# Fitting a nanobody to a PTS subunit IIA surface

The site considered here, on PTS sugar transporter subunit IIA from Enorma phocaeensis, mixes nonpolar side chains with acidic, basic and hydroxyl groups. A binder has to cover the former while compensating the latter for any water it displaces. All structures and binding effects described here come from computational prediction, not laboratory measurement.

Target sequence: MLQPELFARNVQLQGGPDAYIDYLGSLCIAGEFADEDFIRDVHLRERISSTAFTERLAIPHSIDTYAARSFIAVLHNDTSIPWGRHDVNFVLLIGIAREDMGYFRDVLDIIIELFSSVDDTMRLMQTDTFEEFLRAFTHDLG

Starting nanobody: QVQLQESGGGLVQAGGSLRLSCAASGNDVSTLFMGWYRQAPGKEREFVAAIDWAGMIDYADSVKGRFTISRDNAKNTVYLQMNSLKPEDTAVYYCASISREYWGQGTQVTVSS

Structure prediction before any mutation:
Amino acid sequence: MLQPELFARNVQLQGGPDAYIDYLGSLCIAGEFADEDFIRDVHLRERISSTAFTERLAIPHSIDTYAARSFIAVLHNDTSIPWGRHDVNFVLLIGIAREDMGYFRDVLDIIIELFSSVDDTMRLMQTDTFEEFLRAFTHDLG
Amino acid sequence: QVQLQESGGGLVQAGGSLRLSCAASGNDVSTLFMGWYRQAPGKEREFVAAIDWAGMIDYADSVKGRFTISRDNAKNTVYLQMNSLKPEDTAVYYCASISREYWGQGTQVTVSS
């Protein structure tokens, strides 16, 4: 689900959330996790309302289009980026394969819990590499 | 193949409350982006509230703090709790998927002053 080819670090773009969705989306398409129709659906979802959940996290996702394979594509920035009414350091683009929908609800609950904790969020902020992020992200899974 | 049926509309005095229900069949509301729209006479249909499969919720500014959207996955039903109703809330309320593929028939809400 988390993959090194779907992990980006300190990327600053012009064009707001749409630019970041395209950036992470291109990684997902190159890895064959998703296609253009999926990314178009993510854009439509974000334009309806911001997916910024907390002051530091946005979770762009589709309206109802499934991914080819379930994934979480991550942008981890030291310098925040504007996302709706929030300035976020993490963008988690989420795609779910049809067969994984029930399982992925548990994963979403964990993500929400992690980013609702100041201590856990600051621990994630301090990571640099994919391996450090993965270790911190999965530390409390269980 | 999804069919949506609204209920719970009616006549209420200003300041009152109503709860609308949207029963779905043919697909699981927990996997859809579901919402409520409303249309007053002579006006265009407008967005009211939505809830998506991830549990993220959005409201139109005009209803924030007064309306609450929720869902019951076991009953395959989406709700709109409407409190502190105003005459301006008078409209036909529609349940829909946000893709607008599936719409209900609508339920009338009338708020008297």

Both chains are numbered sequentially, without an antibody scheme. Every change is made in the nanobody, on the best design so far, called the template.

## Leu32 to Phe, Phe33 to Tyr, Asp52 to Leu

In CDR1, Leu32 has no persistent partner, while Phe33 rests against target Arg45, Ile48 and Ile63. Asp52 in CDR2 forms a salt bridge with target Arg45 and a hydrogen bond to His61. The binder with Phe32, Tyr33 and Leu52 is predicted to underperform the template. It cannot be placed reliably, perhaps because leucine offers neither polar interaction.

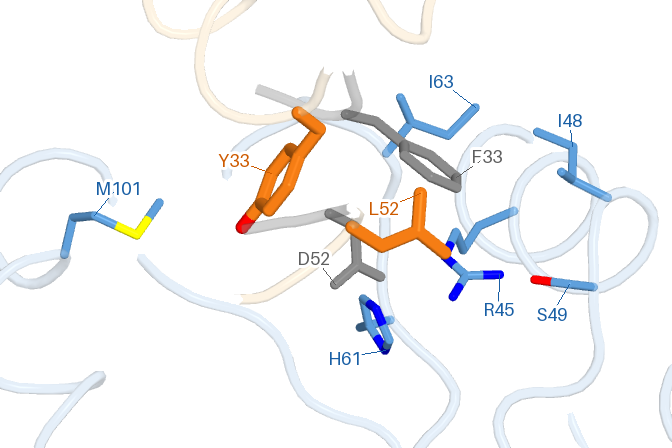
Phe33 to Tyr and Asp52 to Leu are overlaid on the template's pose, with old side chains gray, new ones orange, and target residues, including Arg45 and His61, blue. The close-ups each come from a single predicted structure, whose polar contacts are dashed; the text goes by what most predictions agree on, which may be fewer bonds.

## Ser30 to Gln, Phe33 to His, Met56 to Phe

Ser30 hydrogen-bonds through its backbone to target Arg105, Phe33 meets Arg45, Ile48 and Ile63, and Met56 in CDR2 covers target Thr51, Phe53, Ile59 and His61. The variant with Gln30, His33 and Phe56 is modelled as affinity-lowering. Its position is uncertain, and the three effects cannot be separated.

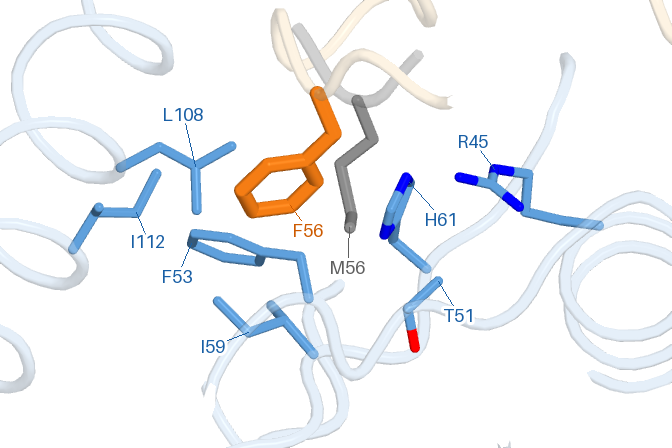
Met56 to Phe is shown beside target Thr51, Phe53, Ile59 and His61.

## Ser30 to Gly, Phe33 to Leu, Asp52 to Asn

These changes affect Ser30 beside target Arg105, the Phe33 ring against Ile48 and Ile63, and the Asp52 charge facing Arg45. The variant is expected to be a weaker binder than the template. No dependable arrangement emerges, although asparagine's inability to form a salt bridge may contribute.

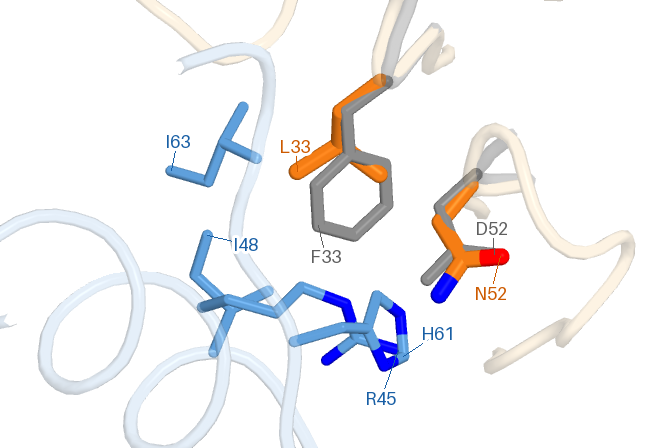
Phe33 to Leu and Asp52 to Asn are overlaid on the template's pose near target Arg45, Ile48, His61 and Ile63.

## Ala54 to Leu

Ala54 in CDR2 touches only target His61. The binder with leucine here is predicted to outbind the template and takes its place. Leu54 contacts target Ile59, His61 and Leu108, and its backbone hydrogen-bonds to Arg105, while binder Trp53 gives up its contact with Leu108. The larger side chain probably buries nonpolar surface that a methyl group cannot reach.

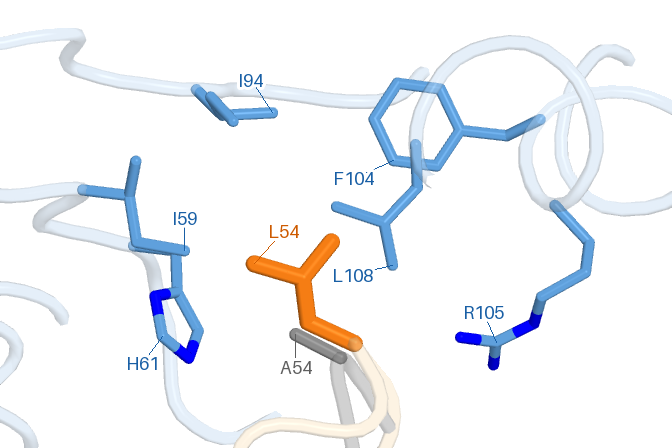
Ala54 to Leu is shown among target Ile59, His61, Arg105 and Leu108.

## Asp52 to Val

Asp52, the partner of target Arg45 and His61, becomes valine. This variant is computed to be strongly affinity-lowering, and its placement is unresolved. Valine is similar in size but nonpolar, which suggests that the position depends on the carboxylate's charge and hydrogen bonding.

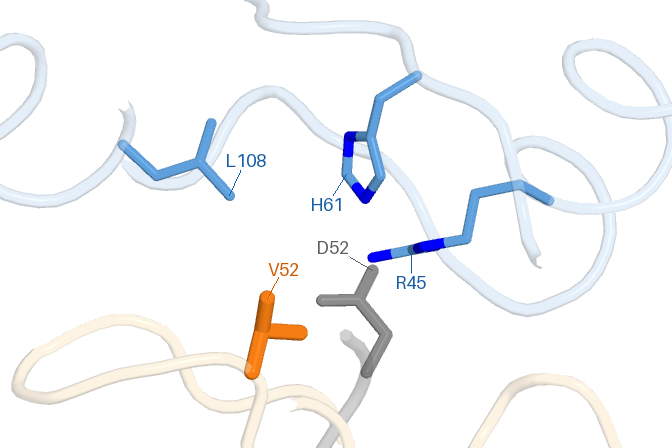
Asp52 to Val is shown beside target Arg45 and His61.

## Phe33 to Ala, Leu54 to Gly, Ile98 to His

Phe33 and the CDR3 residue Ile98 share target Ile48, while Leu54 lies against Ile59, His61 and Leu108. The variant with Ala33, Gly54 and His98 is predicted to be a much weaker binder than the template. No clear binding mode appears, plausibly because all three loops lose nonpolar surface together.

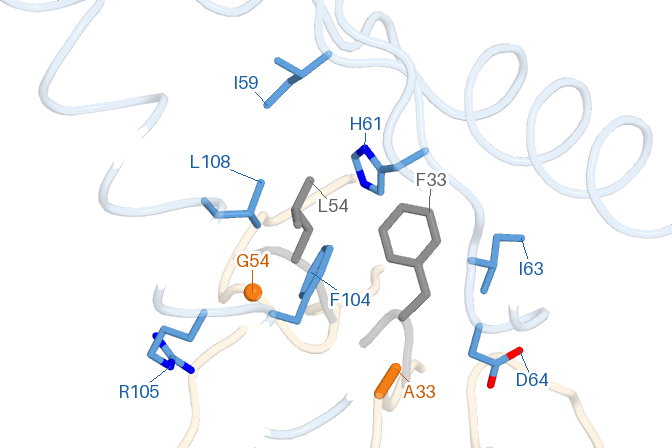
Leu54 to Gly and Phe33 to Ala are shown with target Ile59, His61, Ile63 and Leu108.

## Leu54 to Pro, Ile98 to Val, Ser99 to Pro

Leu54 covers target Ile59, His61 and Leu108, while Ile98 and Ser99 touch target Ile48 and Ile63, respectively. The binder with Pro54, Val98 and Pro99 is expected to underperform the template by a wide margin. Its contacts are uncertain, but two prolines could distort the loops by restricting their backbones.

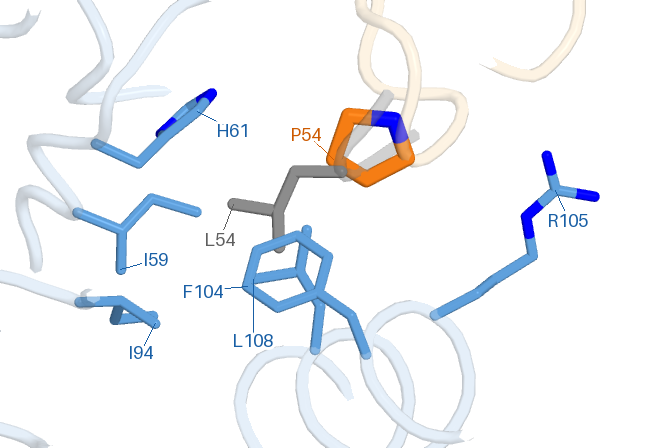
Leu54 to Pro is shown near target Ile59, His61 and Leu108.

## Phe33 to Ala

Phe33 alone is shortened, removing the ring that meets target Arg45, Ile48 and Ile63. The variant is modelled as affinity-lowering and has no well-defined placement. Alanine is presumably too small to span the two isoleucines and the arginine side chain.

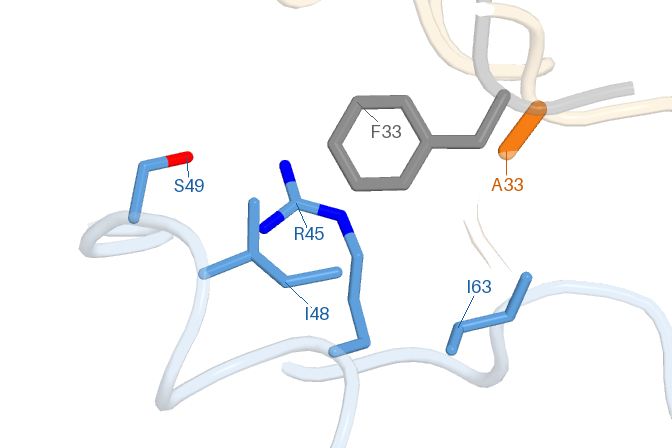
Phe33 to Ala is shown with target Arg45, Ile48, Ser49 and Ile63.

## Leu54 to Gln

Glutamine replaces the leucine lying against target Ile59, His61 and Leu108. This variant is computed to be a far weaker binder than the template, with no trustworthy geometry. Because the two side chains are comparable in bulk, the likely cost is placing a polar amide against a largely hydrocarbon patch.

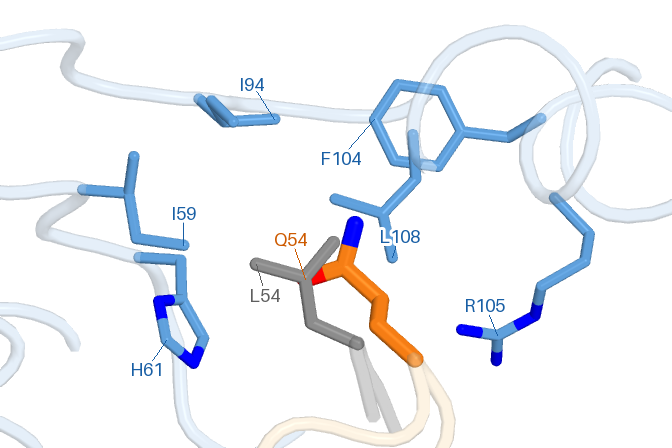
Leu54 to Gln is overlaid on the template's pose near target Ile59, Phe104 and Leu108.

## Leu54 to Ala, Met56 to Phe, Arg100 to Thr

Leu54 and Met56 both touch target Ile59 and His61, and Arg100 in CDR3 forms a salt bridge with target Asp64. The binder with Ala54, Phe56 and Thr100 is predicted to fall far short of the template. Its interface is unresolved, but undoing the earlier gain at position 54 and removing a charge pair could both contribute.

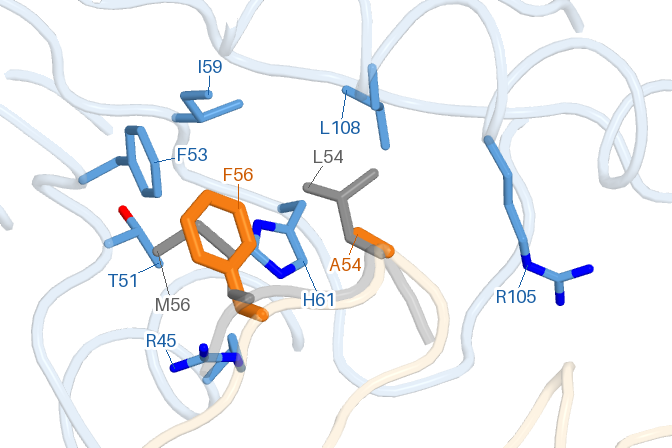
Met56 to Phe and Leu54 to Ala are shown with target Phe53, Ile59, His61 and Leu108.

## Asp52 to Gly, Asp58 to Tyr, Arg100 to Asn

Asp52 and Arg100 pair with target Arg45 and Asp64, respectively, and Asp58 in CDR2 touches target Ser49. The variant with Gly52, Tyr58 and Asn100 is modelled as sharply affinity-lowering. It cannot be positioned with confidence, possibly because neither salt bridge can form. The tyrosine's own effect is unknown.

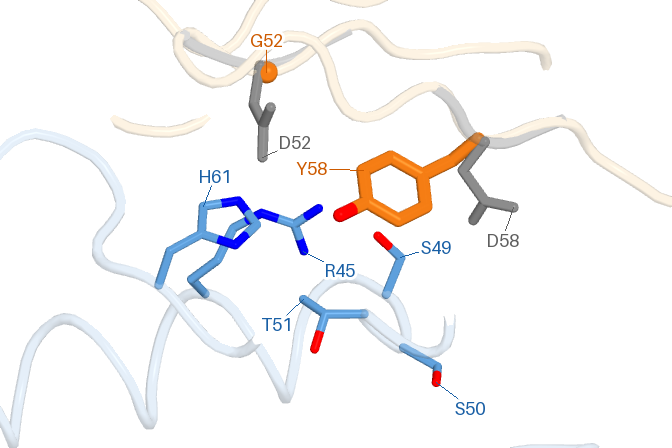
Asp58 to Tyr and Asp52 to Gly are overlaid on the template's pose near target Arg45, Ser49 and His61.

## Ser99 to Gly

Ser99 in CDR3 sits against target Ile63. The glycine variant is predicted to be a much stronger binder than the template and is carried forward. Gly99 only grazes target Leu44, Ile48 and Ile63, but neighbouring Arg100 gains a salt bridge with target Asp41 and a contact with Ile63. Binder Asp58 also gains a hydrogen bond to target Ser49. The benefit therefore seems indirect: glycine's small size or backbone freedom may let other residues settle closer to their partners.

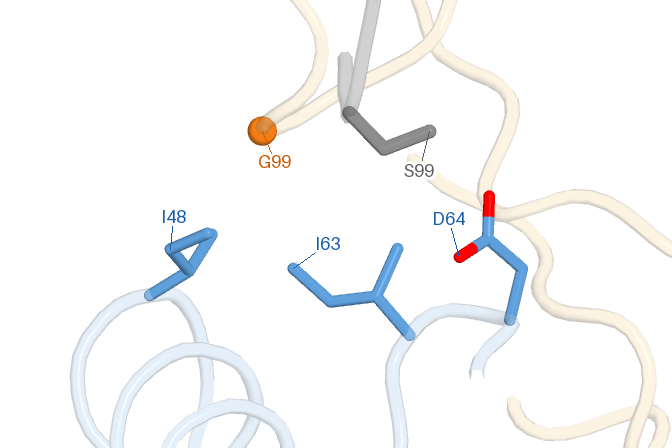
Ser99 to Gly is shown beside target Ile48, Ile63 and Asp64.

## Asp58 to Glu

Asp58, now hydrogen-bonded to target Ser49, is lengthened by a methylene group. The binder with Glu58 roughly matches the template in predicted binding, and the template stays unchanged. The hydrogen bond persists, suggesting that either acid can serve. In the binder's framework, Asp61 loses a salt bridge with target Arg85, while Lys64 is no longer close to that arginine's like charge.

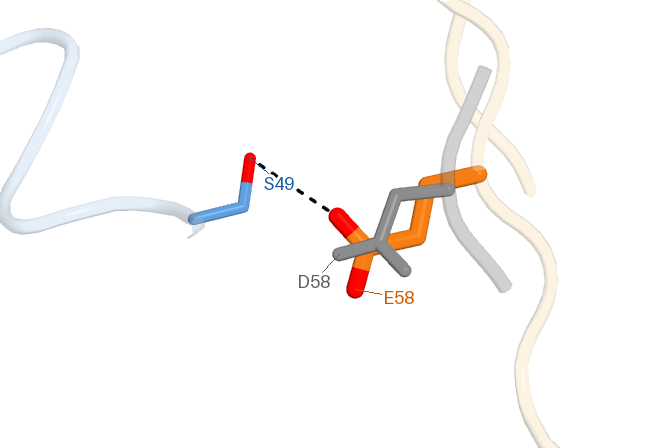
Asp58 to Glu is shown beside target Ser49.

## Asp52 to Val alongside Gly99

Asp52 still engages target Arg45 and His61 when valine is introduced into the Gly99 template. The variant is again computed to be strongly affinity-lowering, without a reliable placement. The added CDR3 contacts apparently cannot compensate for losing this carboxylate.

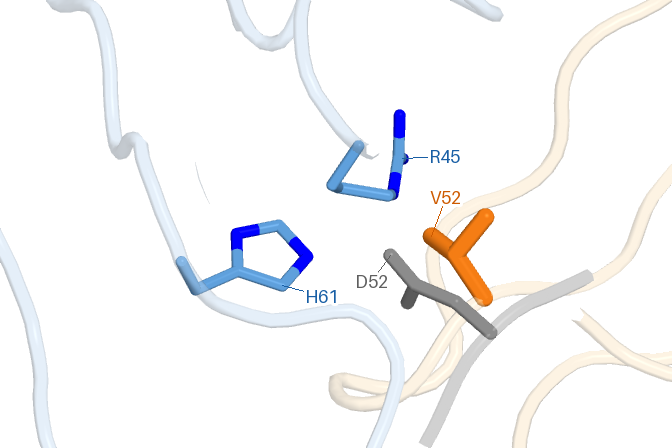
Asp52 to Val is overlaid on the template's pose beside target Arg45 and His61.

## Arg100 to Asn

Arg100 bridges target Asp41 and Asp64 and lies along Ile63. The asparagine variant is expected to be a far weaker binder than the template. Asn100 makes only a hydrogen bond to target Asp64, and the salt bridge between binder Asp61 and target Arg85 also disappears. A short, neutral amide seems a poor substitute for a long cation that reaches both acids.

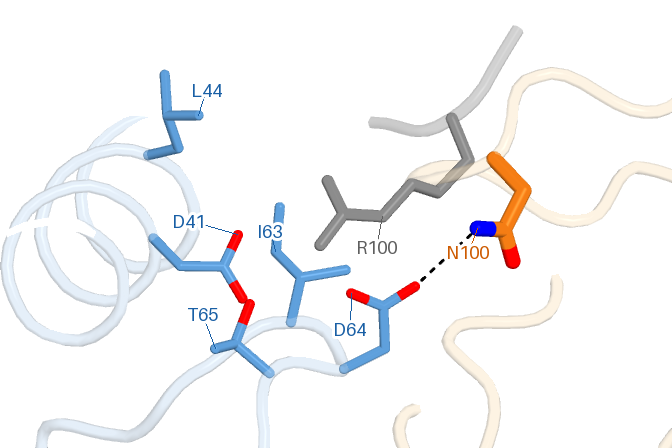
Arg100 to Asn is shown with target Asp41, Ile63 and Asp64.

## Phe33 to Trp, Ile57 to Leu, Asp58 to Glu

Phe33 contacts target Arg45, Ile48 and Ile63, Ile57 in CDR2 has no lasting partner, and Asp58 hydrogen-bonds to target Ser49. The binder with Trp33, Leu57 and Glu58 is predicted to outbind the template and replaces it.

Trp33 keeps the old ring's partners and adds target Ser49, Glu58 retains the hydrogen bond, and Leu57 remains unengaged. Binder Trp53 loses contact with target Met101, as binder Ile98 does with Ile48, and the framework salt bridge to target Arg85 is lost. Broader coverage by the indole is a plausible explanation, since Glu58 alone makes little difference, but no design isolates the tryptophan.

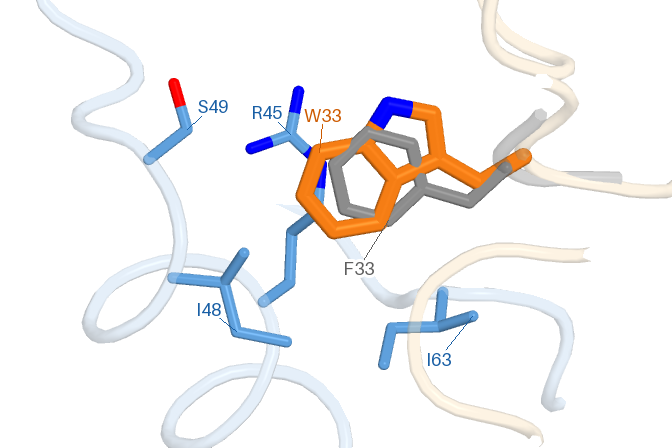
Phe33 to Trp is shown against target Arg45, Ile48, Ser49 and Ile63.

## Asp52 to Leu, Leu54 to Phe, Gly99 to Ile

Asp52 engages target Arg45 and His61, Leu54 now touches Ile59, His61, Phe104 and Leu108, and Gly99 skims Leu44, Ile48 and Ile63. The variant with Leu52, Phe54 and Ile99 is modelled as greatly affinity-lowering. Its geometry is uncertain. Losing the carboxylate may suffice, as with valine, though bulk at the other positions could add crowding.

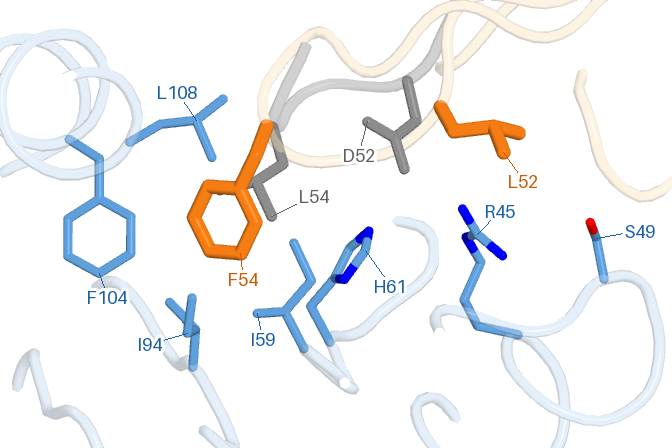
Leu54 to Phe and Asp52 to Leu are overlaid on the template's pose near target Arg45, His61, Phe104 and Leu108.

## Arg100 to Ser

Serine replaces the arginine that pairs with target Asp41 and Asp64 and touches Ile63. This variant is predicted to be a much weaker binder than the template. Ser100 finds no stable partner, and binder Leu32 loses its contact with target Asp64. As with asparagine, lost charge and reach are the likely causes.

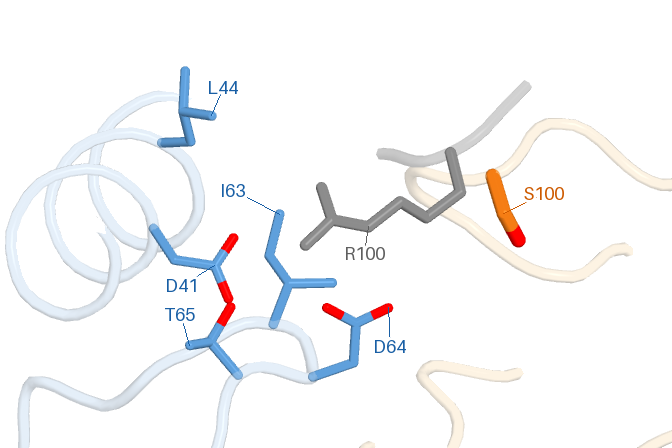
Arg100 to Ser is shown with target Asp41, Ile63 and Asp64.

## The combined changes

The best design carries Phe33 to Trp, Ala54 to Leu, Ile57 to Leu, Asp58 to Glu and Ser99 to Gly. Its predicted binding is far stronger than that of the starting nanobody, and its interface is modelled with confidence.

Final sequence: QVQLQESGGGLVQAGGSLRLSCAASGNDVSTLWMGWYRQAPGKEREFVAAIDWLGMLEYADSVKGRFTISRDNAKNTVYLQMNSLKPEDTAVYYCASIGREYWGQGTQVTVSS

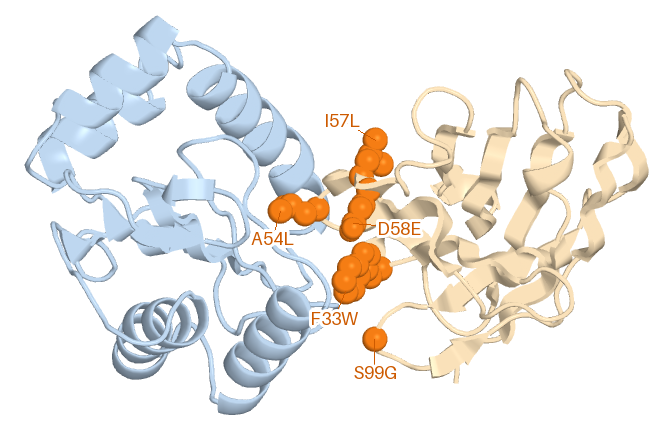
The final complex is shown with the target pale blue, the binder pale orange and the changed side chains as orange spheres.

The predictions favor complementary charges at two binder positions: an aspartate at 52 for target Arg45 and His61, and an arginine at 100 for target Asp41 and Asp64. They also favor glycine at 99, apparently because it helps that arginine reach both acids.

Nonpolar coverage comes from leucine at 54, against target Ile59, Phe104 and Leu108, and a large aromatic ring at 33, over target Ile48 and Ile63. Binder Trp53 and Met56 add packing around target His61, although neither is varied alone. Either acid at binder position 58 suits target Ser49.

The changes that the predictions most clearly disfavor in the binder are a nonpolar residue at 52, a short neutral one at 100, a polar amide at 54 and removal of the ring at 33.